User: Which surface of the target does the binder cover?

Expert: The target is the allosteric domain of the aspartate carbamoyltransferase regulatory chain. The minibinder lies along an exposed strand, reaching the target's N-terminal segment and a nearby helical patch. These structures and outcomes come from a structure prediction model, and real binding may differ.

User: The target sequence is: MINVDEIFNGFVLDHIQAGRSMAIYHYLNLDELDCQVAIIKNARSGKMGRKDIIKVEGPLDIVDFDVLGFIDHNITVDIIKDGKLIEKRELKLPKKIVNVLHCKNPRCITSIEQELEHVFVLTDKENGTYSCQYCEEKQGKLWEKL

The starting binder is: SIRIERISDNEIEIYDADGRKFTAKFEDNNVYFSADDGLSATISSSGSTPSKPDFERKGDTYFFTFYDEKKEEERILIFRRKR

Predicted structure:
Amino acid sequence: MINVDEIFNGFVLDHIQAGRSMAIYHYLNLDELDCQVAIIKNARSGKMGRKDIIKVEGPLDIVDFDVLGFIDHNITVDIIKDGKLIEKRELKLPKKIVNVLHCKNPRCITSIEQELEHVFVLTDKENGTYSCQYCEEKQGKLWEKL
Amino acid sequence: SIRIERISDNEIEIYDADGRKFTAKFEDNNVYFSADDGLSATISSSGSTPSKPDFERKGDTYFFTFYDEKKEEERILIFRRKR
């Protein structure tokens, strides 16, 4: 059983830009979980005016925080155990991401060597630009395109 | 395909394509959602009687949606079919 207002053992993705919650839900593969998920769209926010919120009744280890920080590092994660907030985690742009993006350069070694991990590294912190570790093909922030 | 039947002013029954039945009861600020296989959920609207219920299925994942008129926000319960 899930109570949308009161997670007992799980986490809350807070401060999502209003309108982006379903895209984030799909990009994080939350639809592959056996956990119950609740989404609140267009909630009031003192900082943003309006926001979306995703609440998950399930273990925290199902979310890759580097991926989440890559998508939108302004999102905060409230971790709740036994009905109590035990941690409020702020995200940051990860220095690198692994197997989140696939390099689009057909001449990249990752297009040839299927056993290689696809690694992108942060090369422009202000704009959130990542570049392929092998061929330097660039990829911008994903959430701005959502 | 999903079929929704209103039983009363505060209760609907929902049937999925596999014949599984779900019930949603709307009482004051709460939605009490249950299935004939033991699945249950409670969703609080926290300020008004929930309105505009909708139900959607994609694969084994179900989306139950309602609206909180006082807060002007949409709430979505997402769950997977057990087993």

Each mutant is compared with the template, the best binder so far, and replaces it only by ranking better. What does Glu72Pro do?

Expert: This loop glutamate forms a salt bridge with target Arg50 and a backbone hydrogen bond to target Asn42. The predicted effect is strongly negative, and the model cannot place the mutant reliably. Proline removes the charge and restricts the backbone, and either could matter.

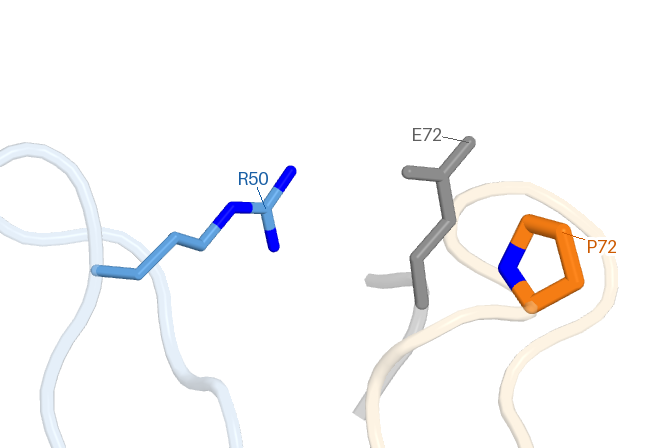
Glu72Pro near target Arg50, with the old side chain gray, the new one orange and target residues blue. The close-ups each come from a single predicted structure, whose polar contacts are dashed; the text goes by what most predictions agree on, which may be fewer bonds.

User: What about Ala41Val, Glu73Tyr and Ile78Ser together?

Expert: Ala41 grazes target Met1 and Ile2, and Glu73 rests on target Ile40. Ile78, on the binder's last strand, pairs with target Val37 and packs against it, Tyr25 and Ile39. The mutant ranks far worse, with no dependable pose. Putting serine against that hydrophobic patch is a plausible cause, though untested alone.

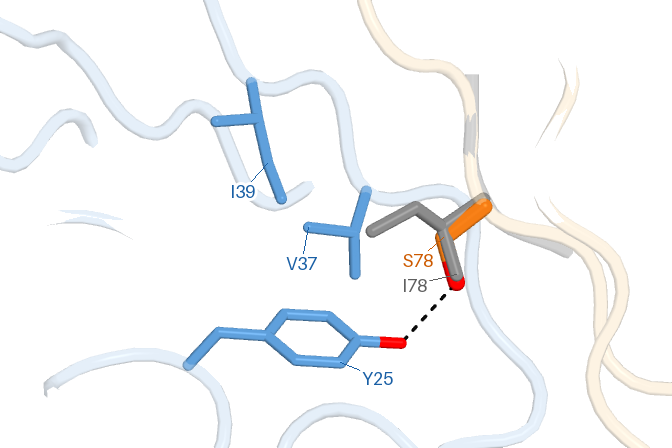
Ile78Ser with target Tyr25, Val37 and Ile39.

User: And Asp28Asn, Thr61Ile and Glu73Asn?

Expert: Asp28 has no lasting target contact, Thr61 brushes target Tyr25 and Asp31, and Glu73 lies against target Ile40. Predicted affinity rises, and this becomes the template. Asn28 stays clear, Ile61 packs on target Asp31, and Asn73 moves onto target Asn42. Binder Glu72 gains a salt bridge to target Arg44, while its bond to Asn42 and contacts with target Val4 and Asp5 are lost. Closer packing may help, but no single mutation can take the credit.

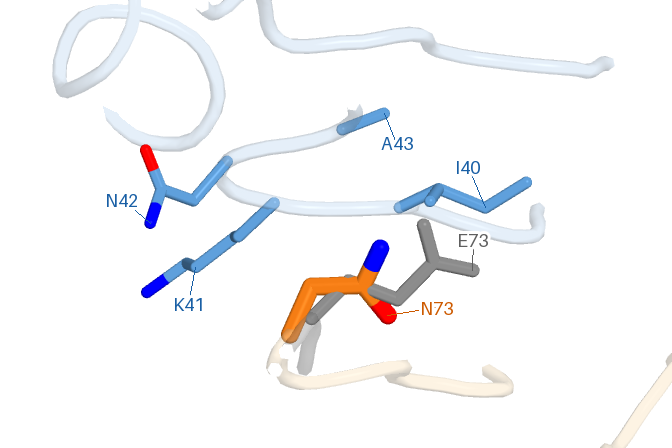
Glu73Asn with target Ile40, Lys41, Asn42 and Ala43.

User: How do Phe63Lys, Glu74Gln and Lys82Ala fare?

Expert: Phe63 packs on target Tyr25, Glu74 makes backbone and ionic bonds with target Lys41, and Lys82 forms a salt bridge with target Asp34. By the model, this mutant is much less likely to bind, and its placement is uncertain. Losing charge pairs and aromatic packing could both contribute.

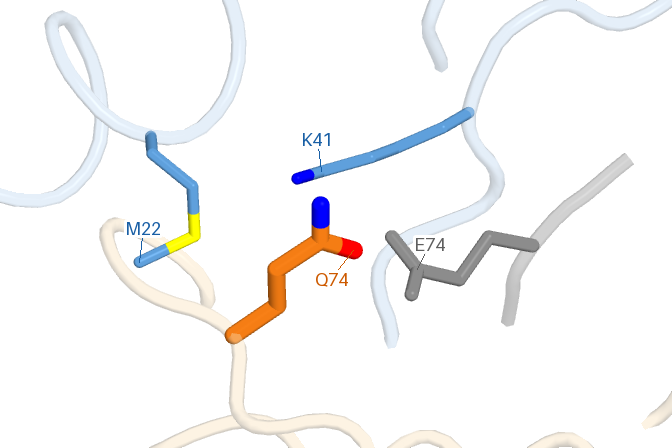
Glu74Gln overlaid on the template's pose, with target Met22 and Lys41.

User: What happens with Ala41Tyr?

Expert: This strand alanine only skims target Ile2 and Gln36. The mutant is far inferior by the score and has no settled pose. A large ring may be hard to accommodate here.

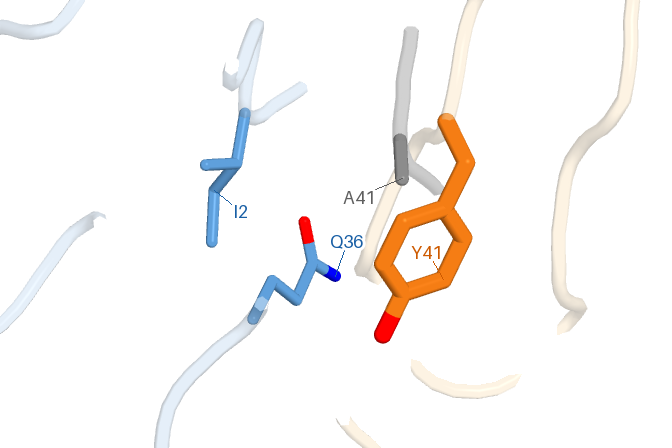
Ala41Tyr overlaid on the template's pose, with target Ile2 and Gln36.

User: Suppose we combine Ser40Lys, Ile43Phe and Arg75His?

Expert: Ser40 has a backbone hydrogen bond to target Gln36, Ile43 lightly touches target Asp5 and Ala38, and Arg75 leans on target Ile40. The ranking is about the same, so the template stays. Lys40 loses contact, Phe43 packs on Gln36, and His75 keeps Ile40. Binder Asn73 adds a hydrogen bond to the backbone of target Lys41. Gains and losses may cancel.

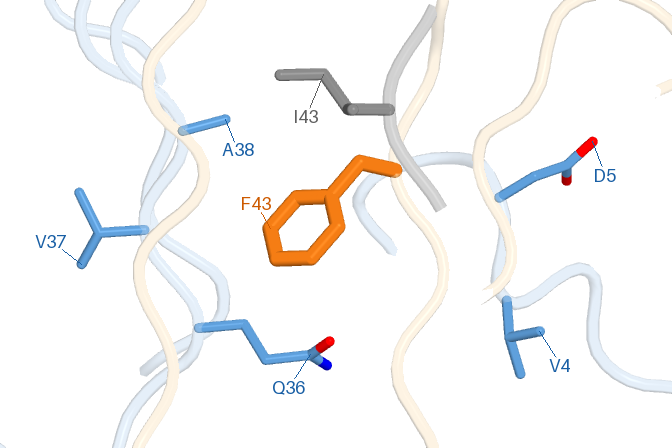
Ile43Phe with target Val4, Asp5, Gln36, Val37 and Ala38.

User: What does Phe33Val do?

Expert: Phe33 sits on a binder strand without steady target contact. Predicted affinity falls sharply, and no reliable complex emerges. Interface contacts don't explain this; the ring may support the binder's fold.

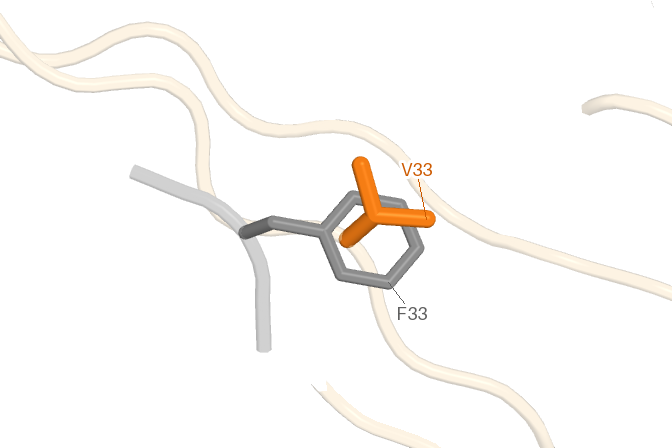
Phe33Val, with no target residue close enough to draw.

User: And Asn73Gly?

Expert: This loop asparagine packs against target Asn42. The mutant ranks much worse. Glycine only grazes target Lys41 and Asn42, so lost packing and a looser loop are likely reasons.

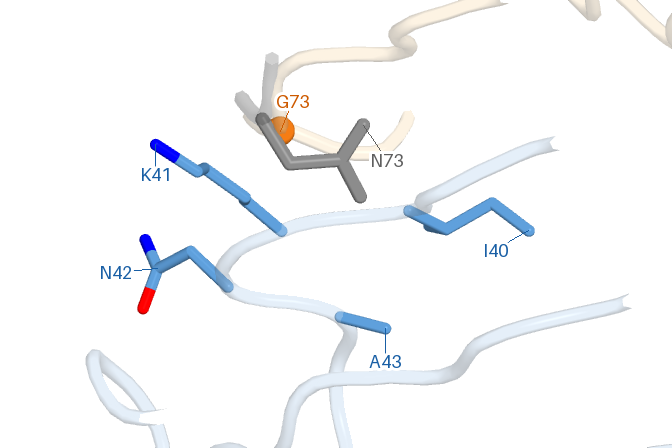
Asn73Gly with target Ile40, Lys41, Asn42 and Ala43.

User: How about Leu77Arg?

Expert: Leu77, on the last strand, packs against target Val4. The predicted effect is heavily negative, leaving the pose in doubt. A charged side chain probably suits this hydrophobic spot poorly.

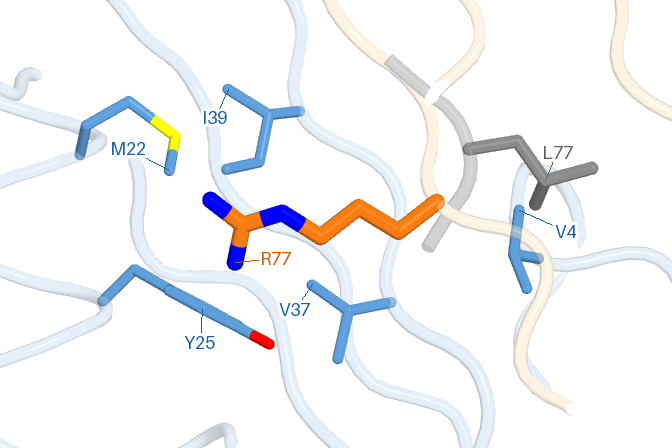
Leu77Arg overlaid on the template's pose, with target Val4, Met22, Tyr25, Val37 and Ile39.

User: What about Ala41Phe?

Expert: Ala41 makes glancing contact with target Ile2 and Gln36. This mutant is far less likely to bind, by the model, which finds no convincing placement. The resemblance to tyrosine's result suggests that bulk matters more than the hydroxyl.

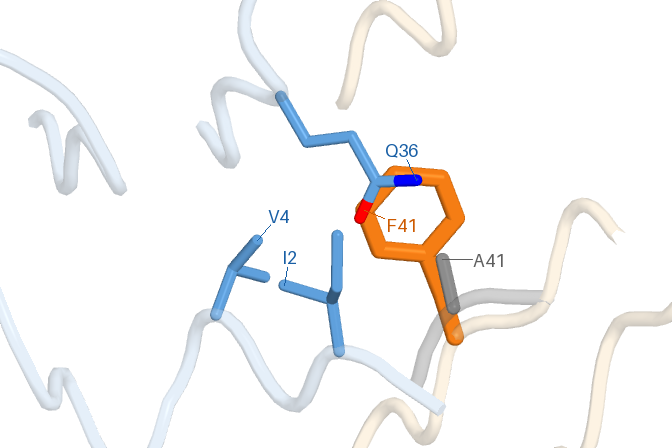
Ala41Phe overlaid on the template's pose, with target Ile2, Val4 and Gln36.

User: And Glu74Gly?

Expert: Glu74 holds target Lys41 through backbone pairing, packing and a salt bridge. Predicted affinity falls steeply, with no trustworthy pose. Glycine removes the side-chain contacts and favors strands poorly, so it may weaken the pairing too.

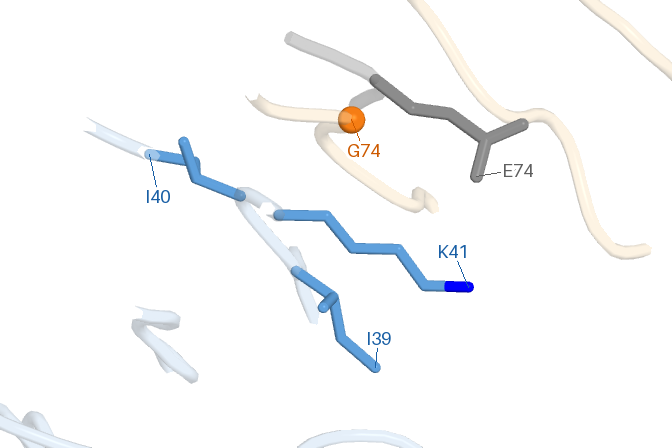
Glu74Gly overlaid on the template's pose, with target Ile39, Ile40 and Lys41.

User: What comes of Lys71Asn?

Expert: This loop lysine just reaches target Arg50. The mutant is inferior by the score. Asn71 hydrogen-bonds to target Arg44 and, through its backbone, to Arg50. Binder Arg75 regains a salt bridge with target Asp5, while binder Ser40 loses its bond to target Gln36. These contacts don't readily explain the decline.

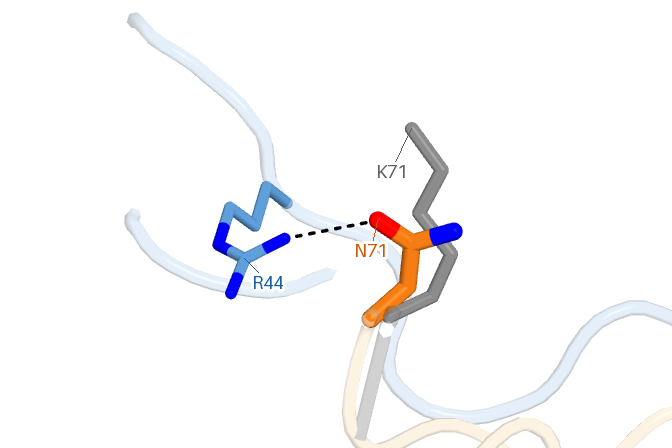
Lys71Asn with target Arg44.

User: How does Arg75Ala fare?

Expert: Arg75, on the last strand, rests against target Ile40. The predicted effect is positive, making this the new template. Ala75 packs on target Ile2, as binder Ile43 now does. Binder Thr42 pairs with the backbone of target Asp5, and binder Leu39 meets target Gln36. Salt bridges to target Arg50 and Lys41 disappear, along with binder Ile76's packing on target Ile39. The small side chain probably lets the target's N-terminal segment settle against the binder.

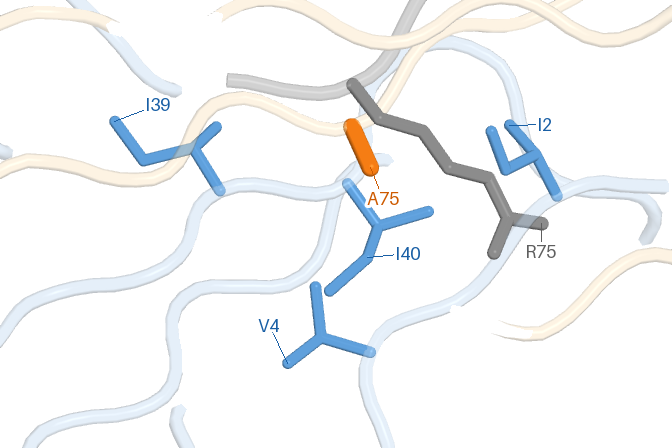
Arg75Ala with target Ile2, Val4, Ile39 and Ile40.

User: What about Ile43Phe alone, on this template?

Expert: Ile43 now packs on target Ile2. The mutant ranks far worse. Phe43 lies on target Ala38 and Ile40 instead. Binder Thr42 and Ser44 lose their pairing with target Asp5 and Asn3, and binder Leu39 leaves target Gln36, although contacts with target Tyr25 and Lys41 return. The ring may disrupt the new N-terminal arrangement, which could explain why the earlier combination tolerated it.

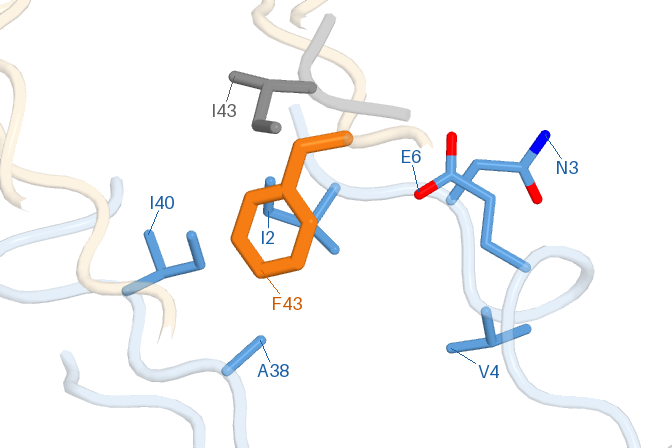
Ile43Phe with target Ile2, Asn3, Val4, Glu6, Ala38 and Ile40.

User: And Ser34Thr, Ala41Tyr and Lys82Arg?

Expert: Ser34 and Lys82 have no persistent target contact here, while Ala41 brushes target Val4 and Gln36. By the model, the mutant is less likely to bind. Thr34 and Arg82 stay clear, and Tyr41 packs on Gln36, which binder Leu39 leaves. Salt bridges to target Arg50 and Lys41 return, but pairing with target Asn3 and Asp5 is lost. Tyrosine's bulk is a suspect, though this mutant doesn't isolate it.

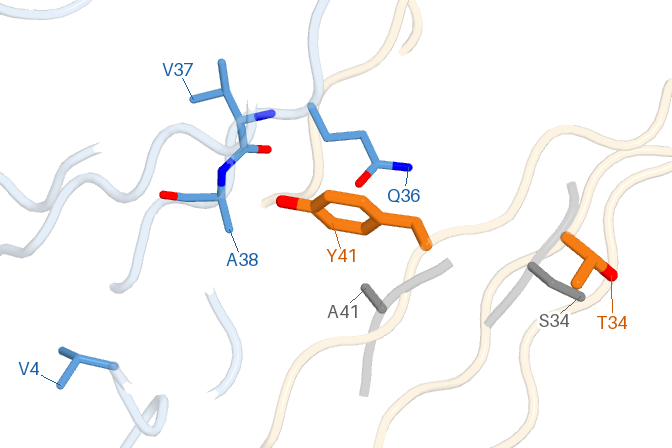
Ala41Tyr and Ser34Thr with target Val4, Gln36, Val37 and Ala38.

User: What does Ala75Gln do?

Expert: Ala75 sits against target Ile2. Predicted affinity falls markedly, and the pose becomes unreliable. Glutamine may crowd Ile2, but size cannot be the whole reason, since arginine and histidine both allowed a pose earlier.

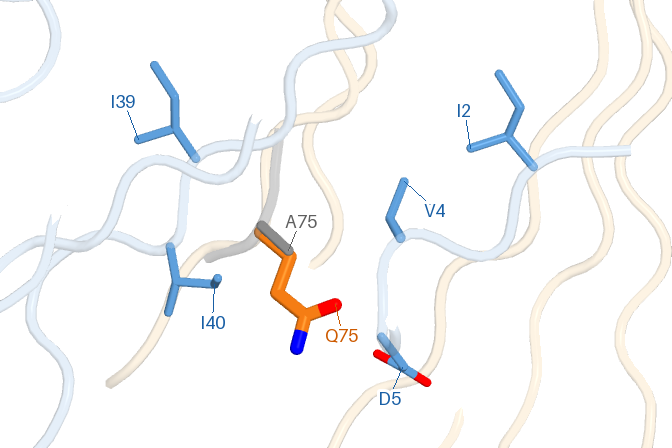
Ala75Gln with target Ile2, Val4, Asp5, Ile39 and Ile40.

User: Which design is best overall?

Expert: The one carrying Asp28Asn, Thr61Ile, Glu73Asn and Arg75Ala. It ranks far better than the start, with a confidently predicted interface.

Its sequence is: SIRIERISDNEIEIYDADGRKFTAKFENNNVYFSADDGLSATISSSGSTPSKPDFERKGDIYFFTFYDEKKENEAILIFRRKR

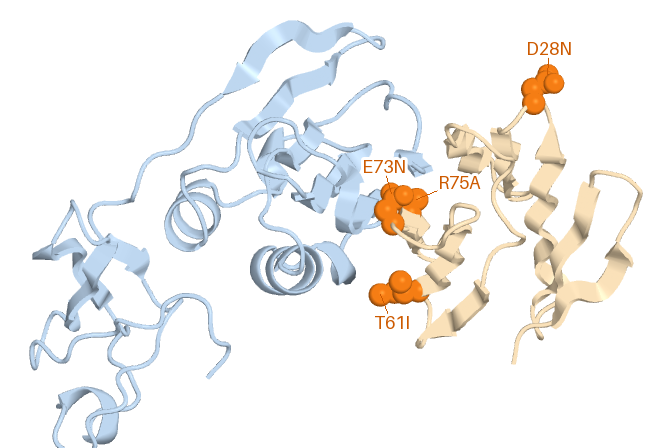
The final complex, with the target pale blue, the binder pale orange and side chains that differ from the start as orange spheres.

User: So what does this target want from a binder?

Expert: The predictions favor backbone pairing along two stretches. Binder Glu74, Ile76 and Ile78 pair with target Lys41, Ile39 and Val37, while binder Thr42, Ser44 and Ser46 pair with target Asp5, Asn3 and Met1.

They favor hydrophobic side chains at binder positions 77 and 78, with Ile78 covering target Tyr25, Val37 and Ile39. Around target Ile2, the preferred binder residues are Ile43, Asn73 and a small Ala75. At the edges, acidic Glu72 meets target Arg44, and basic Arg80 meets target Asp34.

In the binder, the predictions argue against aromatic rings at 41, phenylalanine at 43 alongside Ala75, proline at 72, glycine at 73 or 74, glutamine at 75, arginine at 77, and shrinking Phe33 to valine. Extra salt bridges don't appear to make up for losing the pairing with the target's N-terminal segment.